A binder to this site on a HEPN domain-containing protein from Cyanophyceae faces a mixed chemical problem. Aromatic and aliphatic side chains lie among charged helical residues and loop backbone, and covering such a surface displaces water from nonpolar and polar groups alike.

Target sequence: MKPKSQKLIAKAQESYQAAQVLNEQGFYDFAASRAYYGMFYIAEAFLWEQDLTFSSHGAVIAAFGRDIAKKWIVPLEFHRFLINAQNKRATADYSVDDDLKITDVEVEILLDHCQQFISFATENL

Starting nanobody: DVQLVESGGGLVQPGGSLRLSCAASGFTFSKRAMGWFRQAPGKEREFIGAIYRGGSYAYYEVSEKGRFTISRDNSKNTLYLQMNSLRPEDTAVYYCAAARGLLKKGNFAYWGQGTLVTVSS

A model of the two together, with the target as the first chain:
């Protein structure tokens, strides 16, 4: 495992812990954002092991699907988890519509997916 | 010397079950993804599925439809294939394979000699 990949996993763990604290305090929008970044840092770690880096979230997410998940380096559902997390983060960061607010149940799902990303990376990198 | 030795093949009736084993030596088993392949008479070798080195996740080809389960015991350096609801078309030589490292499509480098499974009607 490359040193930067180790740092990205550590940063993902911190982001996951921050998401848990924010969720416990009822800050569901902020919790969703931190859960997404936890998964995003893991995606970057897998890409970096293939000597790949990108300058945008969309490019990272697309490459994670194309170069990582479709090549069986991670379970295929992890790409769907990352896409869903990005969509929830975008809603949480920019929407003021009460009908689009992130719920506690949705945050719990994001936390579960983020934990799966981190556990898998710890075991498989 | 890397060695993969399959066992557990044999004759089984349609609808039956069979558990294949693959004993590995000559490399750090827990650091490698493992897979199962099969080759029926007159056909090309077919991928069945693979298991990540941690053992918590596996990938299966869609054609298997939940009849087969891959597992591993890292303490015994052994890979397993549980086959249920066997059909005549499952008749093949079954091969254990080890990846060069992480699971990656096309990244299987070491192969066993195979074990024959015959499903006779």
């Amino acid at each position: 495992m490359k040193p930067k990949s180790q740092k990205l996993i550590a940063k993902a763990q911190e982001s996951y812990q921050a998401a848990q604290v924010l969720n416990e305090q009822g800050f569901y929008d902020f919790a969703a954002s931190r859960a997404y970044y936890g998964m995003f840092y893991i995606a970057e770690a897998f890409l970096w092991e293939q000597d790949l880096t990108f300058s945008s979230h969309g490019a990272v997410i697309a490459a994670f699907g194309r170069d990582i998940a479709k090549k069986w380096i991670v379970p295929l559902e992890f790409h769907r988890f990352l896409i869903n997390a990005q969509n929830k983060r975008a809603t949480a960061d920019y929407s003021v519509d009460d009908d689009l607010k992130i719920t506690d149940v949705e945050v719990e799902i994001l936390l579960d997916h983020c934990q799966q990303f981190i556990s898998f990376a710890t075991e498989n990198l | 010397d890397v060695q993969l030795v399959e066992s557990g093949g044999g004759l089984v009736q349609p609808g039956g079950s069979l558990r294949l084993s693959c004993a590995a030596s000559g490399f750090t088993f827990s650091k490698r993804a493992m897979g199962w392949f099969r080759q029926a008479p007159g056909k090309e070798r077919e991928f069945i599925g693979a298991i990540y080195r941690g053992g918590s996740y596996a990938y299966y080809e869609v054609s298997e439809k939940g009849r087969f389960t891959i597992s591993r015991d890292n303490s015994k350096n052994t890979l397993y294939l549980q086959m249920n609801s066997l059909r005549p078309e499952d008749t093949a030589v079954y091969y254990c394979a080890a990846a060069r490292g992480l699971l990656k499509k096309g990244n299987f480098a070491y192969w066993g000699q195979g074990t024959l499974v015959t499903v006779s009607s």

All structures and binding effects described here come from computation rather than measurement. Numbering is sequential along each chain, without an antibody scheme, and residues belong to the nanobody unless assigned to the target. Each step modifies the reference, the best design up to that point.

## Step 1: Position 56

Ser56Leu replaces a CDR2 serine that only grazes target Glu123. The variant's affinity is estimated to be close to that of the reference, which stands. Leucine finds no lasting contact, suggesting that its extra bulk goes unused.

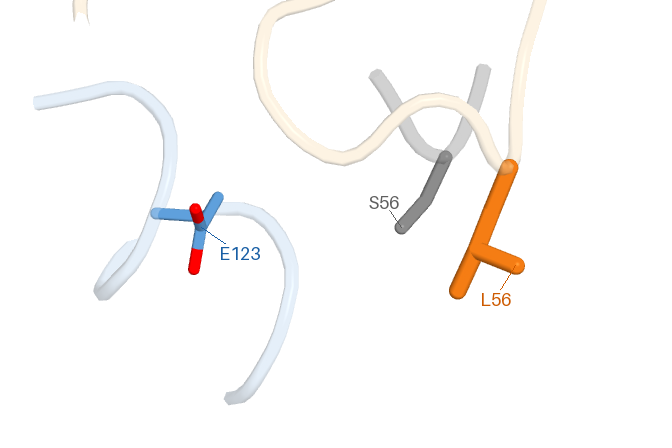
Ser56Leu near target Glu123, with the old side chain gray, the new one orange and target residues blue. Here and below, any dashes link polar atoms that lie close in one sampled model; the description keeps to bonds found in a majority of the models.

## Step 2: Positions 53 and 57

Arg53Asn+Tyr57Leu also alters CDR2. Arg53 hydrogen-bonds to the backbone of target Glu123 and rests on target Asn124; Tyr57 covers target Pro75, Phe78 and Phe120 and bonds to target Gln116. The predicted outcome for binding is a steep decline. No reliable complex emerges, so the loss cannot be traced to either substitution here.

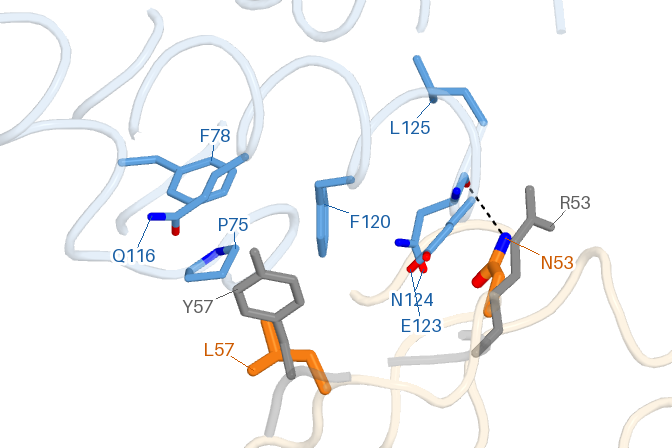
Arg53Asn+Tyr57Leu with target Pro75, Phe78, Gln116, Phe120, Glu123 and Asn124.

## Step 3: Positions 58, 104 and 105

Ala58Thr+Lys104Glu+Lys105Arg spans CDR2 and CDR3. Ala58 has no stable partner, Lys104 lies against target Ile73, and Lys105 contacts target Lys71 and Trp72, bonding to the former backbone to backbone. For binding, the combination is computed to be beneficial, and it becomes the reference.

Arg105 preserves the lysine's contacts, Thr58 stays off the target, and Glu104 brushes target Lys71. Ser56 gains a hydrogen bond to target Glu123, while Tyr57 loses one to target Gln116. Opposite charges near target Lys71 may help, but no substitution is isolated.

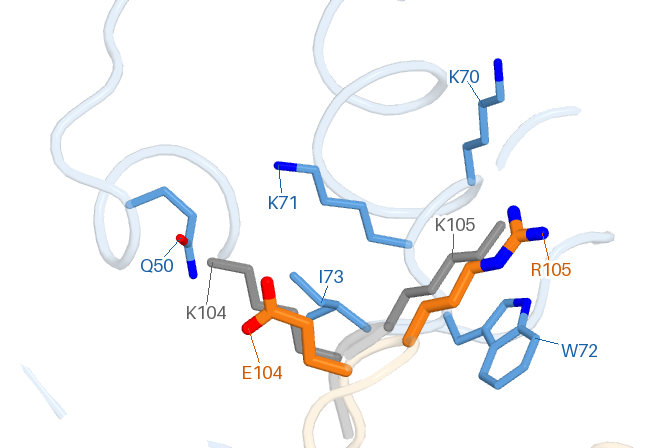
Lys104Glu+Lys105Arg with target Lys70, Lys71, Trp72 and Ile73.

## Step 4: Positions 53 and 105

Arg53Phe+Arg105Ile removes one arginine bonded to the backbone of target Glu123 and Leu125, and another lying along target Lys71 and Trp72. Estimated affinity is far below that of the reference. The binding geometry is uncertain, although phenylalanine's inability to offer side-chain hydrogen bonds may contribute to the loss.

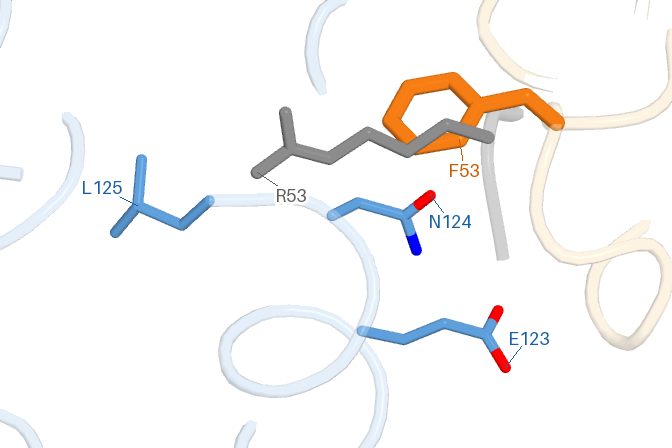
Arg53Phe with target Glu123, Asn124 and Leu125.

## Step 5: Position 56

Ser56Lys removes the hydroxyl now bonded to target Glu123. Modelled binding shows essentially no change, and serine stays. Lysine makes no persistent contact despite the nearby acid, while Tyr57 gains a hydrogen bond to target Gln116.

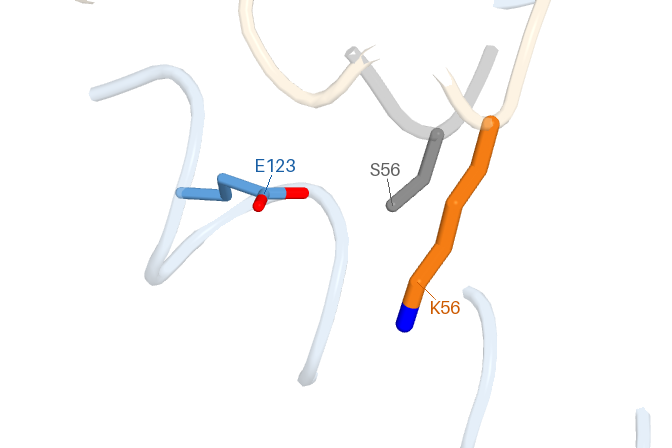
Ser56Lys with target Glu123.

## Step 6: Position 56

Ser56Asn exchanges the same hydroxyl for an amide. The substitution is predicted to be neutral and is not retained. Asparagine only skims target Glu123, and Glu104 settles against target Ile73. The serine's hydrogen bond thus appears dispensable.

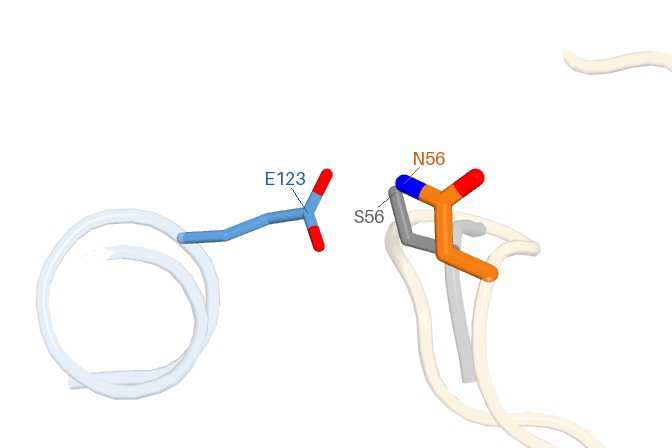
Ser56Asn with target Glu123.

## Step 7: Positions 57, 103 and 105

Tyr57His+Leu103Phe+Arg105Tyr changes the ring over target Pro75, Phe78 and Phe120, together with CDR3 residues that flank target Trp72. The variant's affinity is estimated to be much lower than the reference's. It cannot be placed reliably, so crowding of the target tryptophan by the new rings remains a conjecture.

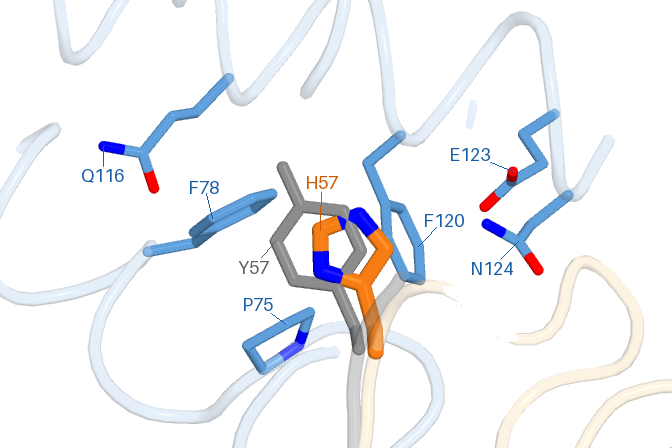
Tyr57His with target Pro75, Phe78, Gln116 and Phe120.

## Step 8: Position 52

Tyr52Trp enlarges a CDR2 residue that nestles against target Trp72, Val74, Pro75 and Phe120 and hydrogen-bonds to the target backbone at Trp72 and Val74. The computed result is a large decline in binding, with no dependable complex. Tryptophan lacks the hydroxyl and is probably too bulky for this niche.

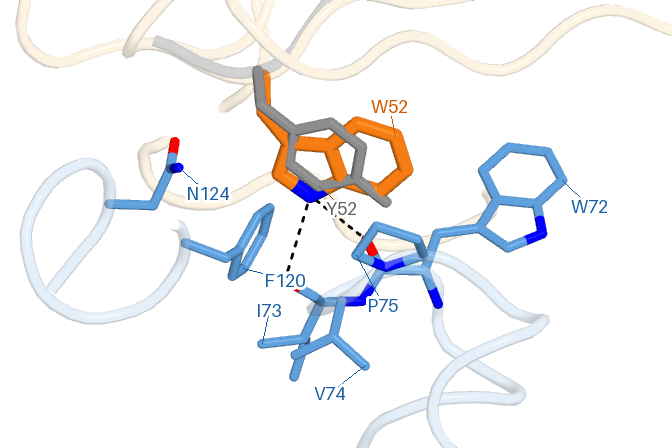
Tyr52Trp with target Trp72, Val74, Pro75 and Phe120.

## Step 9: Positions 53, 57 and 105

Arg53Glu+Tyr57Lys+Arg105Phe alters the respective partners of the target's C-terminus, its patch around Pro75, and its Lys71 and Trp72. The set is expected to be strongly detrimental to binding, and its placement is unresolved. An acid facing backbone carbonyls and a charge over nonpolar surface are both plausible liabilities.

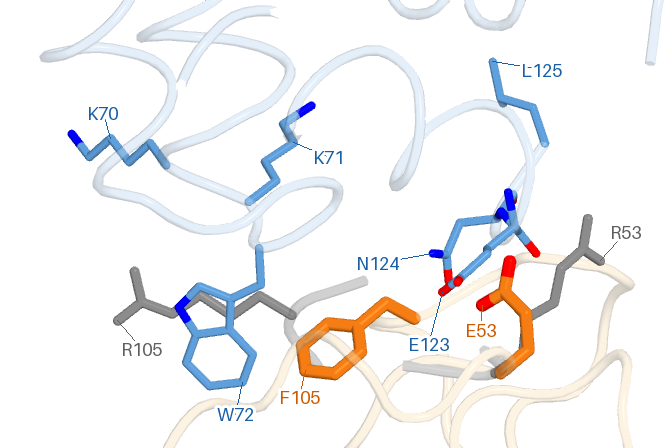
Arg53Glu+Arg105Phe, overlaid on the earlier design's pose, with target Lys71, Trp72, Glu123, Asn124 and Leu125.

## Step 10: Position 32

Arg32His changes a CDR1 residue with no sustained target contact. Estimated affinity is higher than that of the reference, and the substitution is carried forward. Histidine also stays clear of the target, although Tyr59 now reaches target Leu76. The contacts at position 32 do not explain the gain, which may be indirect.

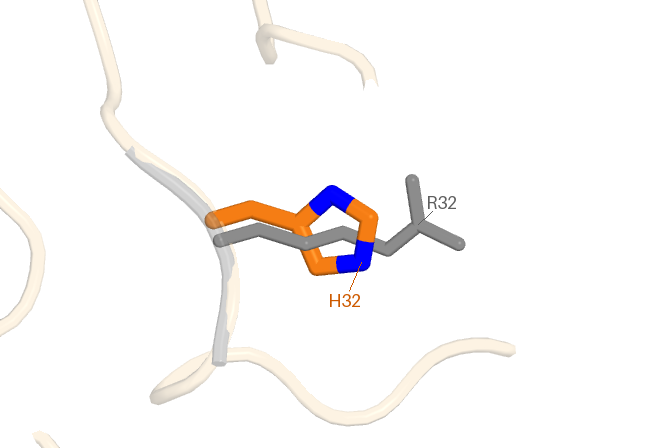
Arg32His, with no target residue near enough to be drawn.

## Step 11: Positions 104 and 108

Glu104Ala+Phe108Tyr replaces a glutamate in marginal contact with target Lys71 and a phenylalanine with no regular target partner. The predicted outcome is a sharp decline in binding.

The new residues engage no more than the old. Elsewhere, Gly54 and Ser56 gain backbone hydrogen bonds, but Tyr57, Tyr59 and Leu102 lose their packing against target Phe78, Leu76 and Asn124, respectively. Either substitution might reshape CDR3 and so shift the interface.

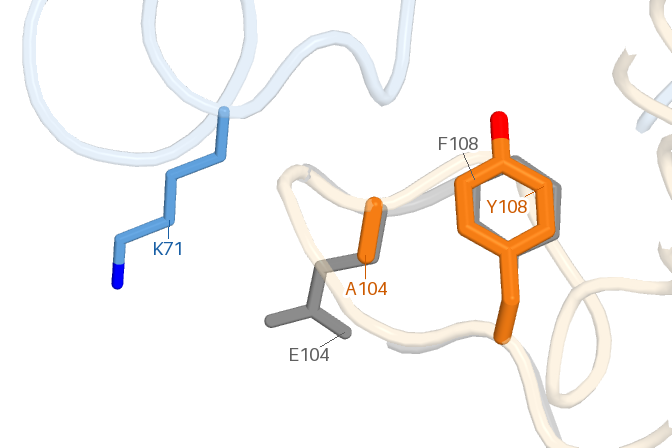
Glu104Ala+Phe108Tyr with target Lys71.

## Step 12: Position 53

Arg53Asn shortens a residue that now rests against target Asn124 and hydrogen-bonds with it. The substitution is modelled as beneficial for binding and enters the reference. Asparagine keeps these interactions, and the Gly54 backbone gains a bond to target Asn124, perhaps because the compact amide lets the loop approach more closely. The loss in step 2 may therefore reflect Tyr57Leu or the earlier sequence background.

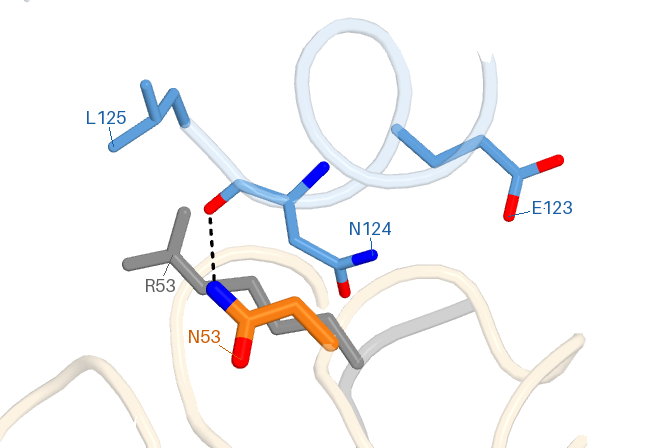
Arg53Asn with target Glu123, Asn124 and Leu125.

## Step 13: Position 54

Gly54Ala adds a methyl group where the backbone bonds to target Asn124. The variant's affinity is estimated to be lower than the reference's. Alanine touches target Glu123 and Tyr57 gains a bond to target Gln116, but the backbone bond at 54 disappears. Glycine probably permits a loop conformation that alanine disfavors.

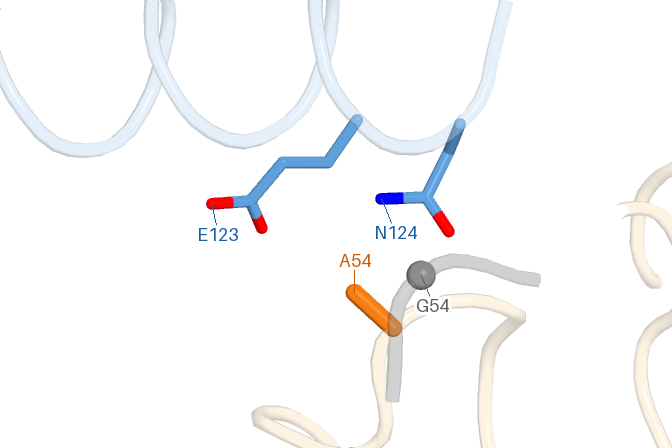
Gly54Ala with target Glu123 and Asn124.

## Step 14: Position 56

Ser56Thr branches the side chain bonded to target Glu123. Computed binding is essentially unchanged, and the reference stands. Threonine keeps the bond yet fares like the residues that lack it, consistent with a tolerant, peripheral position.

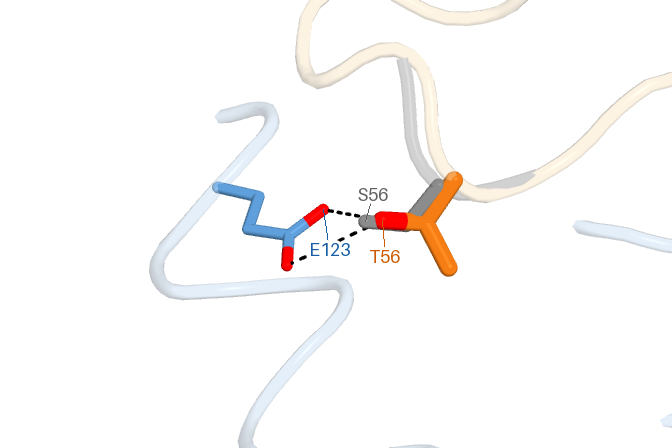
Ser56Thr with target Glu123.

## Step 15: Positions 52, 56 and 57

Tyr52Phe+Ser56Thr+Tyr57Phe repeats that substitution and strips the hydroxyls from Tyr52, bonded to the target backbone at Trp72 and Val74, and Tyr57, bonded to it at Gln116. The combination is predicted to be detrimental to binding. Both rings remain packed but lose their hydrogen bonds. Since Ser56Thr alone is neutral, one or both hydroxyls probably matter.

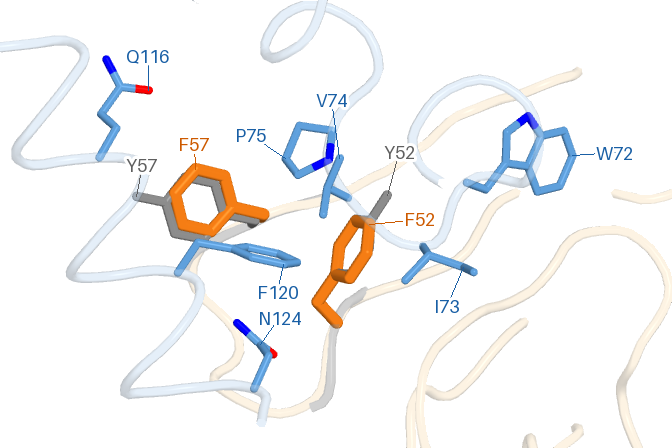
Tyr52Phe+Tyr57Phe with target Trp72, Val74, Pro75, Gln116 and Phe120.

## Step 16: Positions 57 and 105

Tyr57Asn+Arg105Lys removes the ring covering target Pro75, Phe78 and Phe120 and restores lysine beside target Lys71 and Trp72. Estimated affinity exceeds that of the reference, and both substitutions are kept.

Asn57 still meets target Pro75 and Phe120 but gives up target Phe78 and Gln116, while Lys105 reproduces the arginine's contacts. These contacts do not explain the gain, and neither substitution can be credited alone.

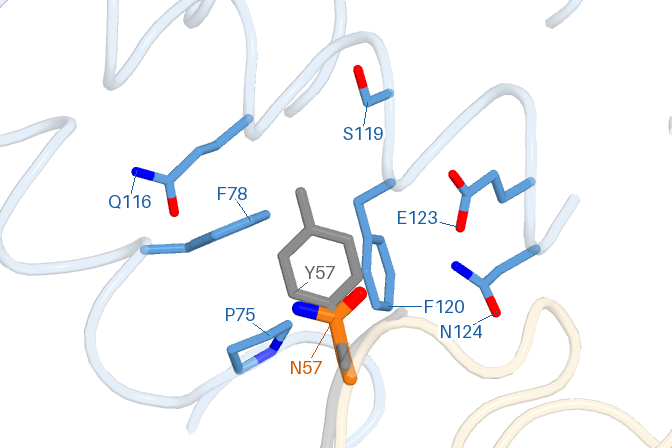
Tyr57Asn with target Pro75, Phe78, Gln116 and Phe120.

## Step 17: Positions 52 and 104

Tyr52Arg+Glu104Asn replaces the tyrosine bonded to target Trp72 and Val74 and the glutamate at the edge of target Lys71. The modelled outcome is a severe decline in binding, without a trustworthy complex. Losing the tyrosine is a likely cause, given step 8, though Glu104Asn may contribute.

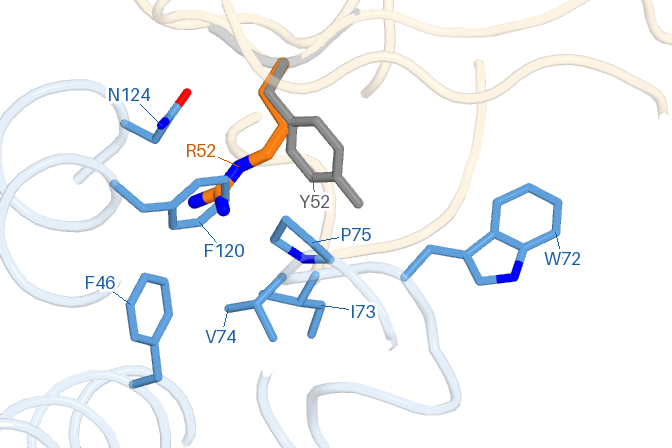
Tyr52Arg, overlaid on the earlier design's pose, with target Trp72, Val74, Pro75 and Phe120.

## The resulting design

The best design arises in step 16 and carries Arg32His+Arg53Asn+Tyr57Asn+Ala58Thr+Lys104Glu. It is predicted to bind far better than the starting nanobody, through a confidently modelled interface.

Final sequence: DVQLVESGGGLVQPGGSLRLSCAASGFTFSKHAMGWFRQAPGKEREFIGAIYNGGSNTYYEVSEKGRFTISRDNSKNTLYLQMNSLRPEDTAVYYCAAARGLLEKGNFAYWGQGTLVTVSS

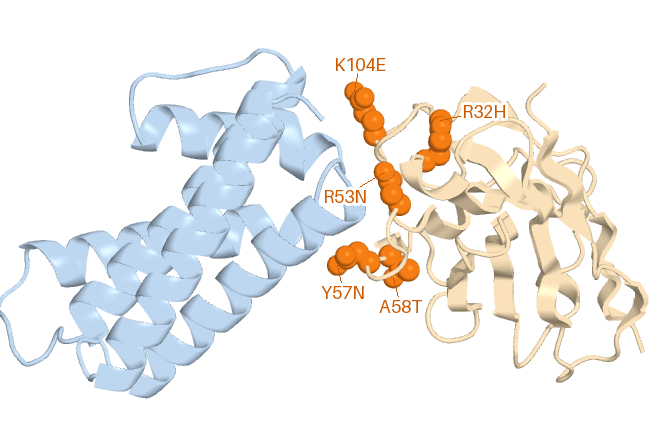
The final complex, with the target pale blue, the nanobody pale orange and side chains that differ from the start as orange spheres.

The predictions favor a binder that covers the target's nonpolar loop while satisfying its backbone. Tyr52 does both, and every variant replacing it fares worse. Phe47, Tyr59, Leu103 and Lys105 surround target Trp72, while Leu102 bridges target Ile73, Asn124 and Leu125. Lysine or arginine suits position 105; aromatic or branched residues there occur only in unfavorable combinations.

At the target's C-terminus, the predictions favor a compact amide at 53 followed by glycine, both bonding to target Asn124. Position 56 tolerates varied chemistry, and 57 needs no ring, at least with asparagine there and lysine at 105. Histidine is preferred to arginine at 32 despite lying outside the interface. The changes to avoid are replacing Tyr52, adding bulk at 54, and combining Glu104Ala with Phe108Tyr.